The target was a bacterial chorismate mutase, the enzyme that converts chorismate to prephenate.

Target sequence: MMRKTLTEIRQEIDRLDTELIKLLAQRQKWVEQAGSIKPHNDAQAVAAPERVAQVIHARREQAAAAGLSPDVAEAVWRAMIDAFINLELKVNQA

Starting minibinder, 63 residues: SLIKYMTAAYKSSYRFLANVLKEGGDLSEKMKENIRNSLRKLARQIPELEKAEKEEEKRKAAQ

Computed backbone of the complex, before any changes:
Amino acid sequence: MMRKTLTEIRQEIDRLDTELIKLLAQRQKWVEQAGSIKPHNDAQAVAAPERVAQVIHARREQAAAAGLSPDVAEAVWRAMIDAFINLELKVNQA
Amino acid sequence: SLIKYMTAAYKSSYRFLANVLKEGGDLSEKMKENIRNSLRKLARQIPELEKAEKEEEKRKAAQ
């Protein structure tokens, strides 16, 4: 009643991860559109390092305001961006 | 500041594209050539960003 068990905590995290999957699926659709609209076979346009720098900086500030660790946010967004850039390259060369 | 994130992002892009080229089973020859060109461009840009980052640190230390 007063204290959650590890099982209950994992169930809450699982619920949140289900919602994160839905958001990532939406993000993937927009990344695919970006890959198709960018110049064909343009790896630097896909990698977009200037945009990545802006995104990481902004997500760290948003994290601080929301009570999320900025270091956690940066690690997550770097991994997520790298994974989506790999997918975007496949779209961009097709 | 933004400049340190820029340097880190450009270095990360270089490492990422180099690895994609090295591992590159699904890449077209046209995309491989574009990646090689991008790596050459990034190699020129990264030292300039590092220099700008050092100059920003000097300015802040002089304030």
């Amino acid at each position: 009643m007063m204290r959650k068990t590890l099982t209950e905590i994992r169930q809450e995290i699982d619920r949140l991860d289900t919602e994160l999957i839905k958001l990532l699926a939406q993000r993937q659709k927009w990344v695919e559109q970006a890959g198709s609209i960018k110049p064909h076979n343009d790896a630097q346009a896909v990698a977009a390092p200037e945009r990545v720098a802006q995104v990481i900086h902004a997500r760290r500030e948003q994290a601080a305001a929301a009570g999320l660790s900025p270091d956690v946010a940066e690690a997550v967004w770097r991994a997520m961006i790298d994974a989506f850039i790999n997918l975007e390259l496949k779209v961009n060369q097709a | 500041s933004l400049i340190k994130y820029m340097t880190a992002a450009y270095k990360s892009s270089y490492r990422f594209l180099a690895n994609v080229l090295k591992e590159g089973g699904d890449l077209s020859e046209k995309m491989k050539e574009n990646i090689r060109n991008s790596l050459r461009k990034l190699a020129r840009q990264i030292p300039e960003l590092e220099k700008a980052e050092k100059e920003e640190e000097k300015r802040k230390a002089a304030q």

The site was mostly helical. The binder's first helix lay against target residues P49 to R60 and reached I85, N86 and L89. Its loop and second helix met the target around N41 to Q44 and L89 to Q93. All structures and binding outcomes here were computed, and none came from measurement.

## Design 1: N34H

Binder N34, in the second helix, hydrogen-bonded to the target backbone at N41 and A43 and rested against N41 and D42. Predicted binding with N34H was far worse than for the start. The variant could not be placed reliably, perhaps because histidine could not reproduce the amide's hydrogen bonds.

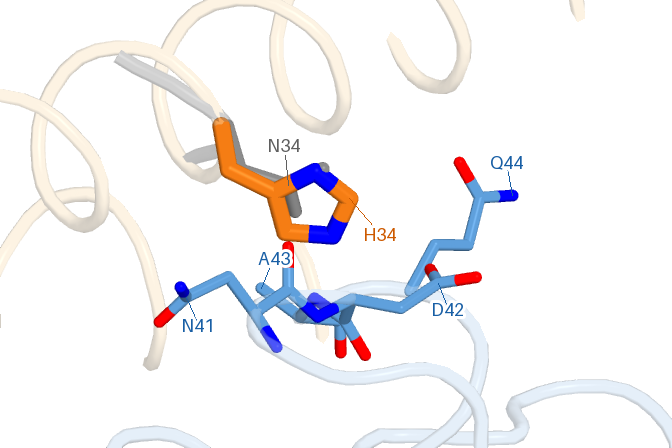
N34H overlaid on the earlier pose, with the old side chain gray, the new one orange and target N41 to Q44 blue. In every panel, a dashed line is a polar contact in that particular model; the discussion ignores those that don't recur across predictions.

## Design 2: F16S+N34I

Binder F16 lay against target I85 and N86, while binder N34 held the target backbone. Computed for F16S+N34I: much weaker binding than the start. No dependable pose emerged. Isoleucine lacks side-chain hydrogen bonding and serine offers little nonpolar surface, so either swap could have been responsible.

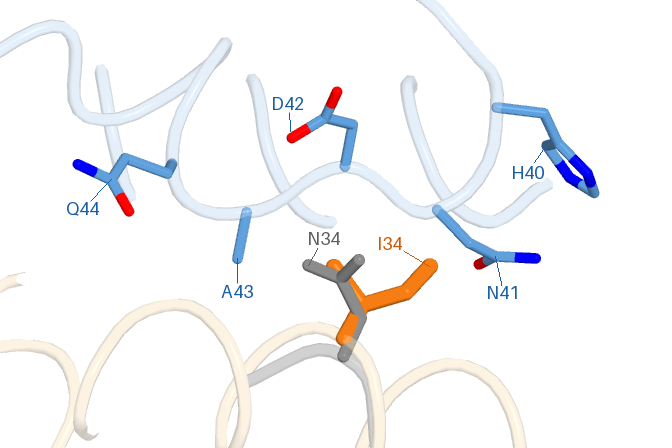
N34I overlaid on the earlier pose, beside target H40 to Q44.

## Design 3: Y10A

Binder Y10, in the first helix, covered target P49 and E50 and hydrogen-bonded to E50. The predicted affinity with Y10A trailed that of the start. Alanine made no lasting contact, and binder L2 and Y5 lost some packing, although I35 reached target A43. The ring probably helped seat the helix.

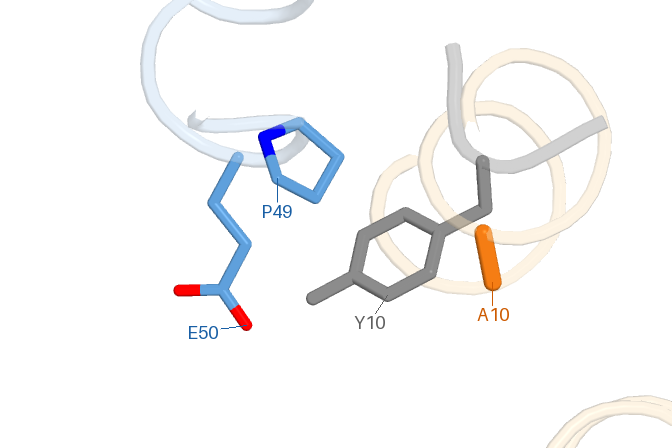
Y10A beside target P49 and E50.

## Design 4: A8D

Binder A8, in the first helix, had no consistent target contact. The binder bearing A8D underperformed the start in the predictions. Aspartate only grazed target R78. Binder I35 gained a contact, but L2, M6 and Q45 lost some. The new charge may have been too poorly paired to be useful.

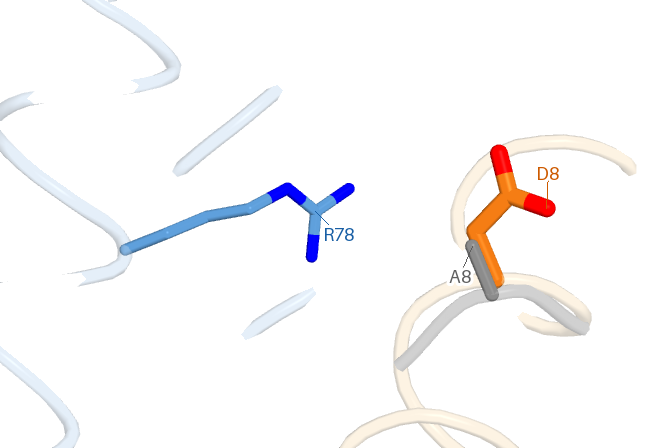
A8D near target R78.

## Design 5: M31A

Binder M31, in the second helix, nestled among target N41, A43, L89, N92 and Q93. With M31A, modelled binding dropped, and the start remained the best design so far. The pose became uncertain, plausibly because a methyl group could not span these two stretches of the target.

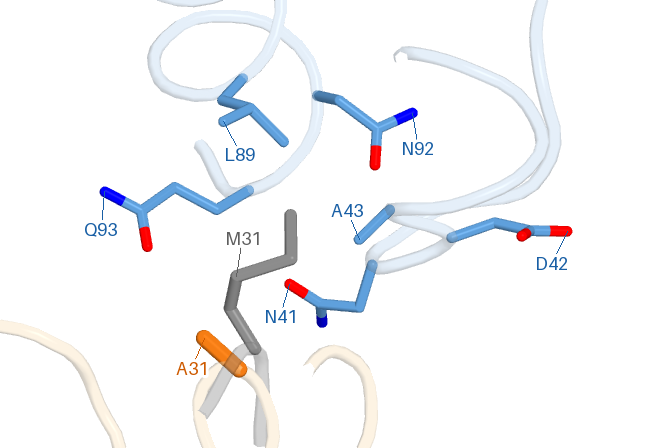
M31A overlaid on the earlier pose, among target N41, A43, L89, N92 and Q93.

## Design 6: F16V

The ring of binder F16 leaned on target I85 and N86. Introducing F16V was predicted to improve binding over the start, and the swap was carried forward. Valine contacted target D82 and I85, binder S12 hydrogen-bonded to that same D82, and binder L17 reached target A43 and L89. Binder M31 lost target A43, and binder Q45 its bond to target Q44. The smaller side chain may have let the first helix settle closer.

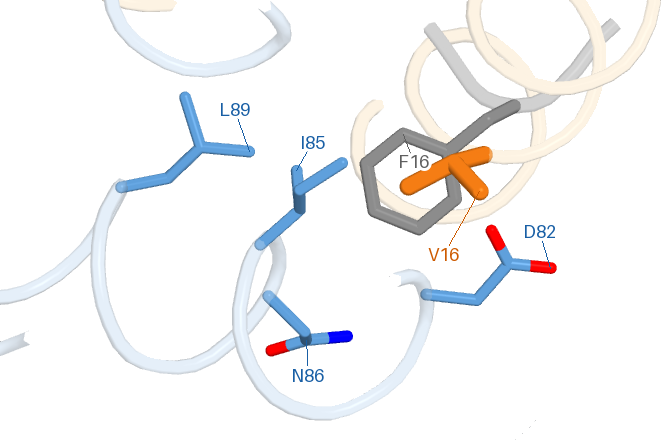
F16V beside target D82, I85, N86 and L89.

## Design 7: Y10W+L17I

Binder Y10 rested on target P49 and E50, and binder L17 on target A43 and L89. Against the best design so far, Y10W+L17I was predicted to be far worse. It had no trustworthy placement. The larger ring or the shifted branch could have spoiled the fit, but neither was tested alone.

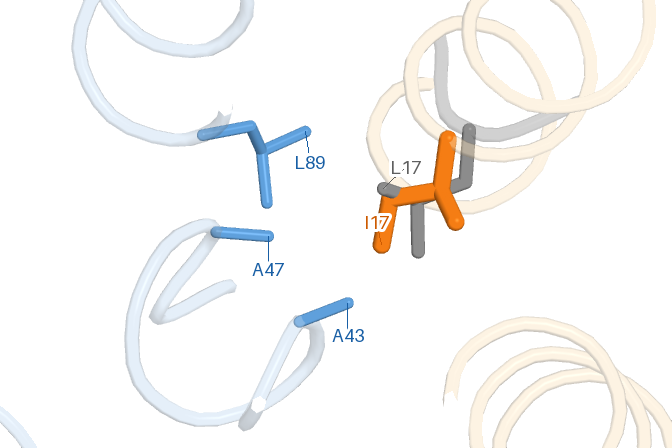
L17I beside target A43, A47 and L89.

## Design 8: S28L+M31W

Binder S28, in the loop, made a backbone hydrogen bond to target Q93, and binder M31 touched target N41, L89, N92 and Q93. Computed for S28L+M31W: much weaker binding than the best design so far. The complex was poorly defined. Tryptophan may have been too bulky, though the loop swap could also have contributed.

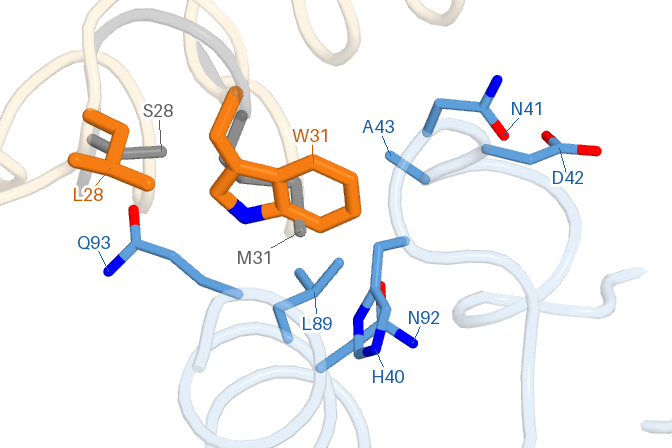
S28L+M31W among target N41, A43, L89, N92 and Q93.

## Design 9: R15D

Binder R15, in the first helix, only brushed target D82. The predicted affinity with R15D roughly equalled that of the best design so far, and the swap was not kept. Aspartate made no persistent contact. Tolerance of a charge reversal suggested that this position contributed little at that stage.

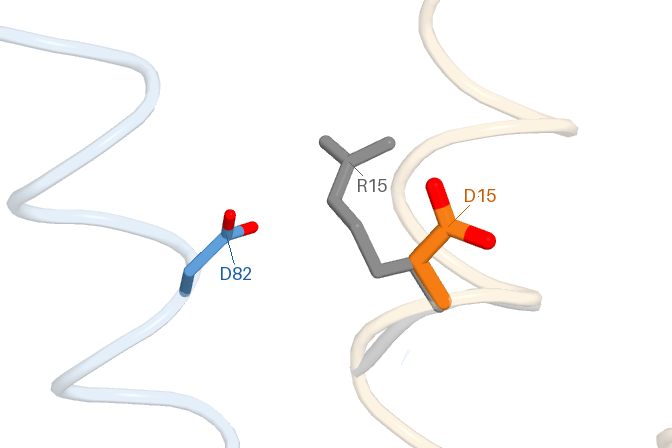
R15D near target D82.

## Design 10: M31H

Binder M31 bridged target N41 and the patch formed by L89, N92 and Q93. In the model, the binder bearing M31H greatly underperformed the best design so far. Histidine kept those neighbours and hydrogen-bonded to target N41, while binder K30 lost its contact there. The contacts did not explain so large a drop; burying a rigid, polar ring may have been costly.

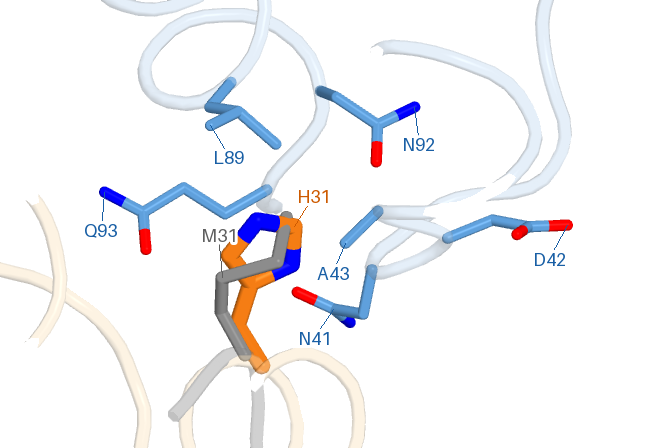
M31H among target N41, L89, N92 and Q93.

## Design 11: S13W

Binder S13, in the first helix, lightly touched target A47 and P49. With S13W, modelled binding fell far below that of the best design so far. No reliable pose remained, suggesting that the gap had no room for tryptophan.

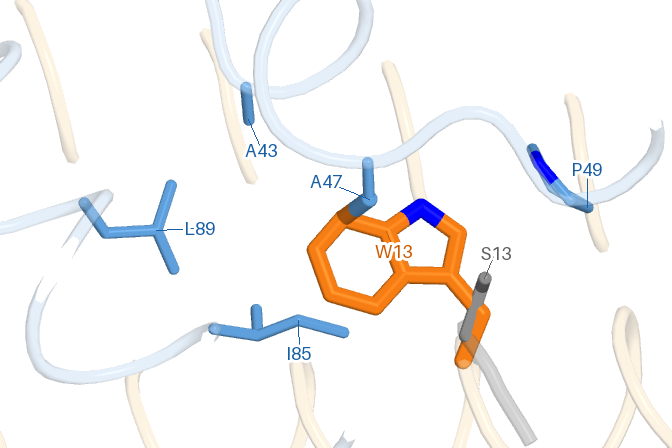
S13W among target A43, A47, P49, I85 and L89.

## Design 12: V20H

Binder V20, late in the first helix, sat against target L89. Introducing V20H was predicted to leave binding about the same, so the best design so far stood. Histidine retained target L89 and added packing and a hydrogen bond to N86. The cost of shedding water may have offset that gain.

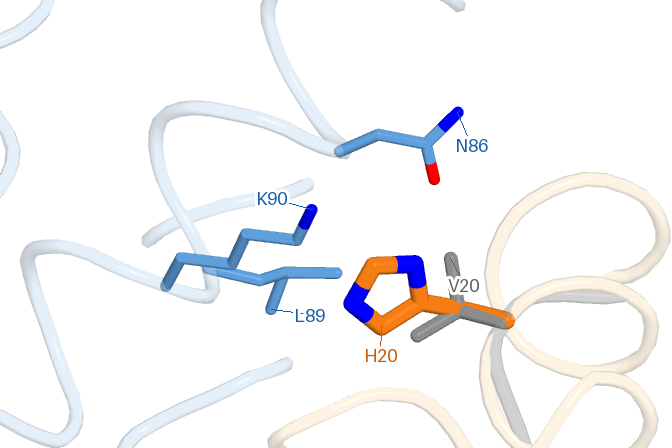
V20H beside target N86, L89 and K90.

## Design 13: Y10H

Binder Y10 lay over target P49 and E50. Against the best design so far, Y10H was predicted to be better, and it was kept alongside F16V. Histidine touched the same residues, so the contacts did not explain the gain. Given the loss with alanine, a compact ring seemed to suit this surface.

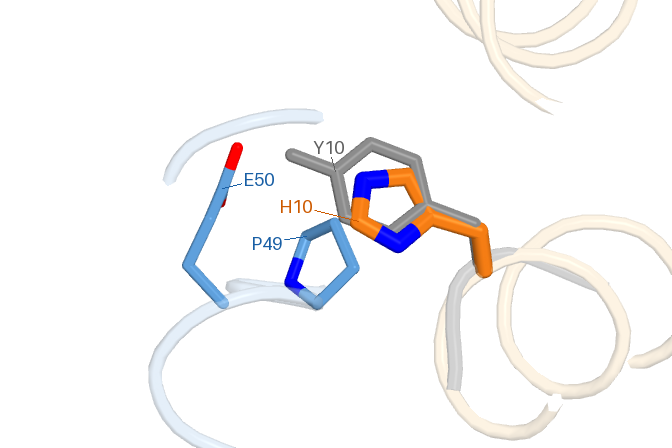
Y10H beside target P49 and E50.

## Design 14: M31Q

Binder M31 still occupied the space between target N41, L89, N92 and Q93. Computed for M31Q: weaker binding than the best design so far. Glutamine kept target N41 and bonded to the Q93 backbone but gave up the other packing. Binder L17 lost target L89 and the loop lost its bonds to target Q93, despite new contacts from binder R15 and S38. As with histidine, a polar group seemed a poor substitute for methionine.

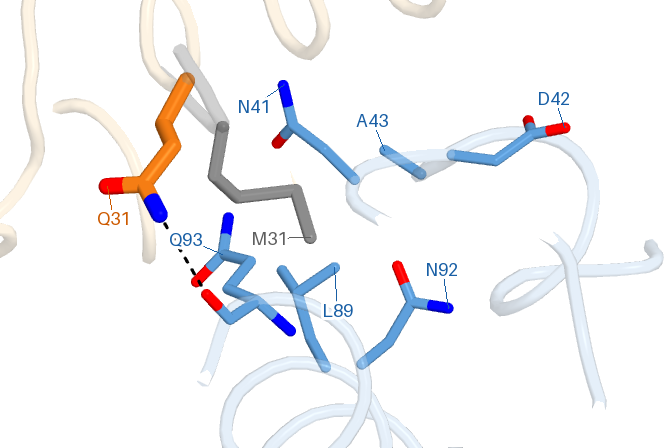
M31Q among target N41, L89, N92 and Q93.

## Design 15: S13A+V20A

Binder S13 skimmed target A47 and P49, and binder V20 contacted target L89. The predicted affinity with S13A+V20A exceeded that of the best design so far, and both swaps were carried forward. A13 kept its light contacts, and A20 just reached target N86 and L89. Binder L2 and L17 gained packing on target A53 and A47 respectively, and binder R15 formed a salt bridge with target D82. Less bulk or alanine's preference for helices may have helped, but neither swap could be credited alone.

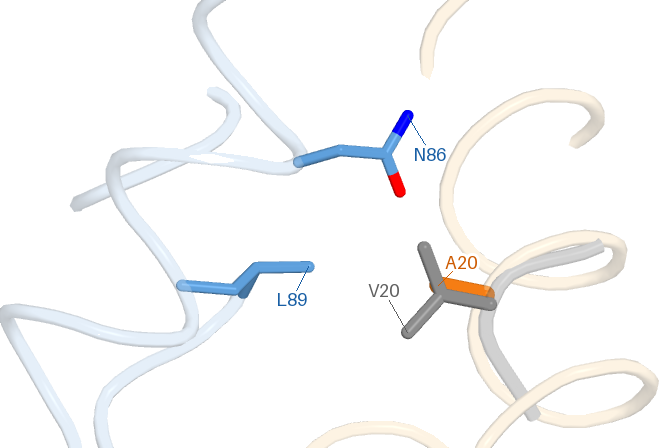
V20A beside target N86 and L89.

## Design 16: Y5V

Binder Y5, early in the first helix, spread over target A53, I56, H57 and R60 and hydrogen-bonded to R60. The binder bearing Y5V was predicted to underperform the best design so far. Valine reached only target A53 and I56, and binder L2, D26 and S38 also lost contacts. Tyrosine's reach and hydrogen bond probably mattered.

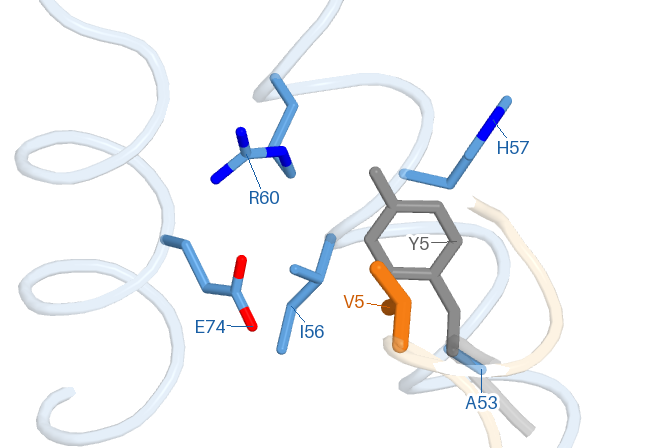
Y5V beside target A53, I56, H57 and R60.

## Design 17: A9Q

Binder A9, in the first helix, tucked against target P49, V52 and A53. With A9Q, modelled binding fell below that of the best design so far. Glutamine traded target P49 for I56 and hydrogen-bonded to R78. That bond apparently could not repay the crowding of a snug, nonpolar spot.

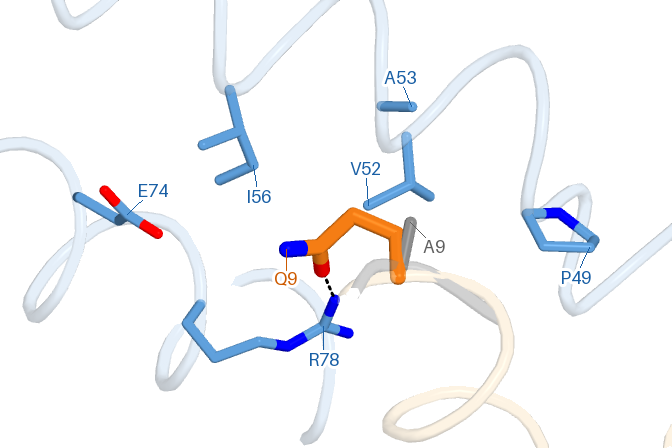
A9Q among target P49, V52, A53, I56 and R78.

## Design 18: L27N

Binder L27, in the loop, made only glancing contact with target L89, K90 and Q93. Introducing L27N was expected to weaken binding relative to the best design so far. Asparagine touched and hydrogen-bonded to target Q93, but binder D26 lost its hold on target K90 and Q93. Leucine may have supported the loop's shape.

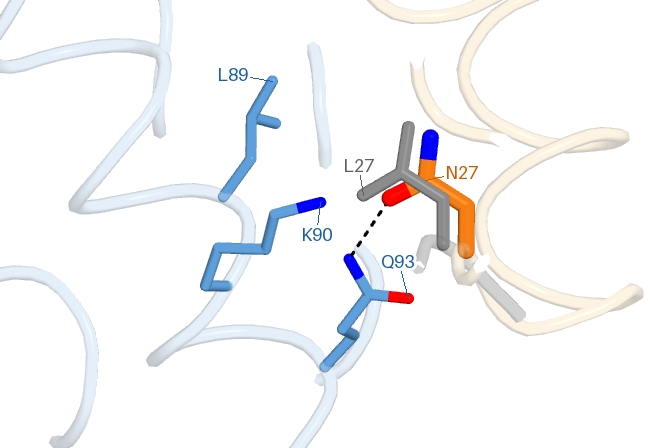
L27N near target L89, K90 and Q93.

## Design 19: A9L+V16A

Binder A9 met target P49, V52 and A53, and binder V16 met target D82 and I85. Against the best design so far, A9L+V16A was predicted to be far worse. Its placement was uncertain. Crowding at position 9 would agree with A9Q, although lost packing at position 16 could not be excluded.

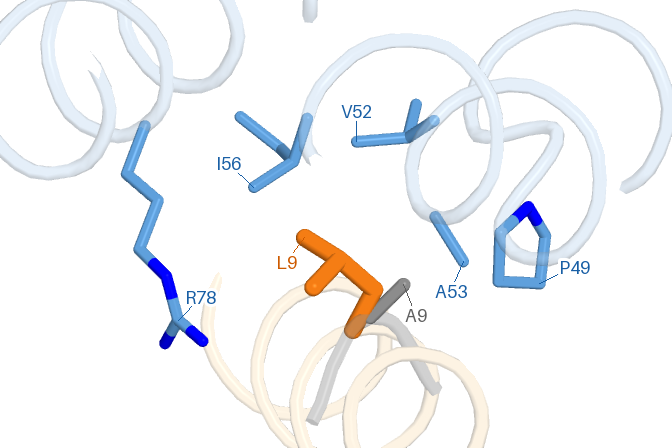
A9L among target P49, V52, A53, I56 and R78.

## The final design

Design 15 was the best overall. It carried Y10H+S13A+F16V+V20A and was predicted to bind far better than the start, with a confidently modelled interface.

Final sequence: SLIKYMTAAHKSAYRVLANALKEGGDLSEKMKENIRNSLRKLARQIPELEKAEKEEEKRKAAQ

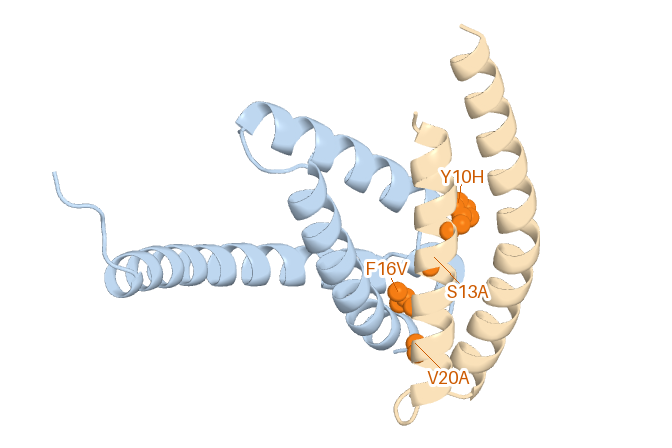
The final complex, with the target pale blue, the binder pale orange and side chains that differ from the start as orange spheres.

Along the binder's first helix, the predictions favored rings at positions 5 and 10: tyrosine reaching across target A53 to R60, and histidine over target P49 and E50. They favored small residues nearby, with alanine at 9, valine at 16 against target D82 and I85, and alanines at 13 and 20 as a pair, though position 20 also tolerated histidine. In that setting, binder L17 met target A43, A47 and L89, and binder S12 and R15 engaged target D82.

In the loop, the predictions favored keeping L27, with its neighbours D26 and S28 bonded to target Q93. In the second helix, they favored flexible, nonpolar methionine at 31, between target N41 and L89, and asparagine at 34 to pair with the target backbone. They argued against bulk at binder positions 9 and 13, removing the rings at 5 or 10, an acid at 8, and replacing M31 or N34. New hydrogen bonds at 9, 20, 27 and 31 brought no predicted gain, suggesting that close fit mattered more on this surface than extra polar contacts.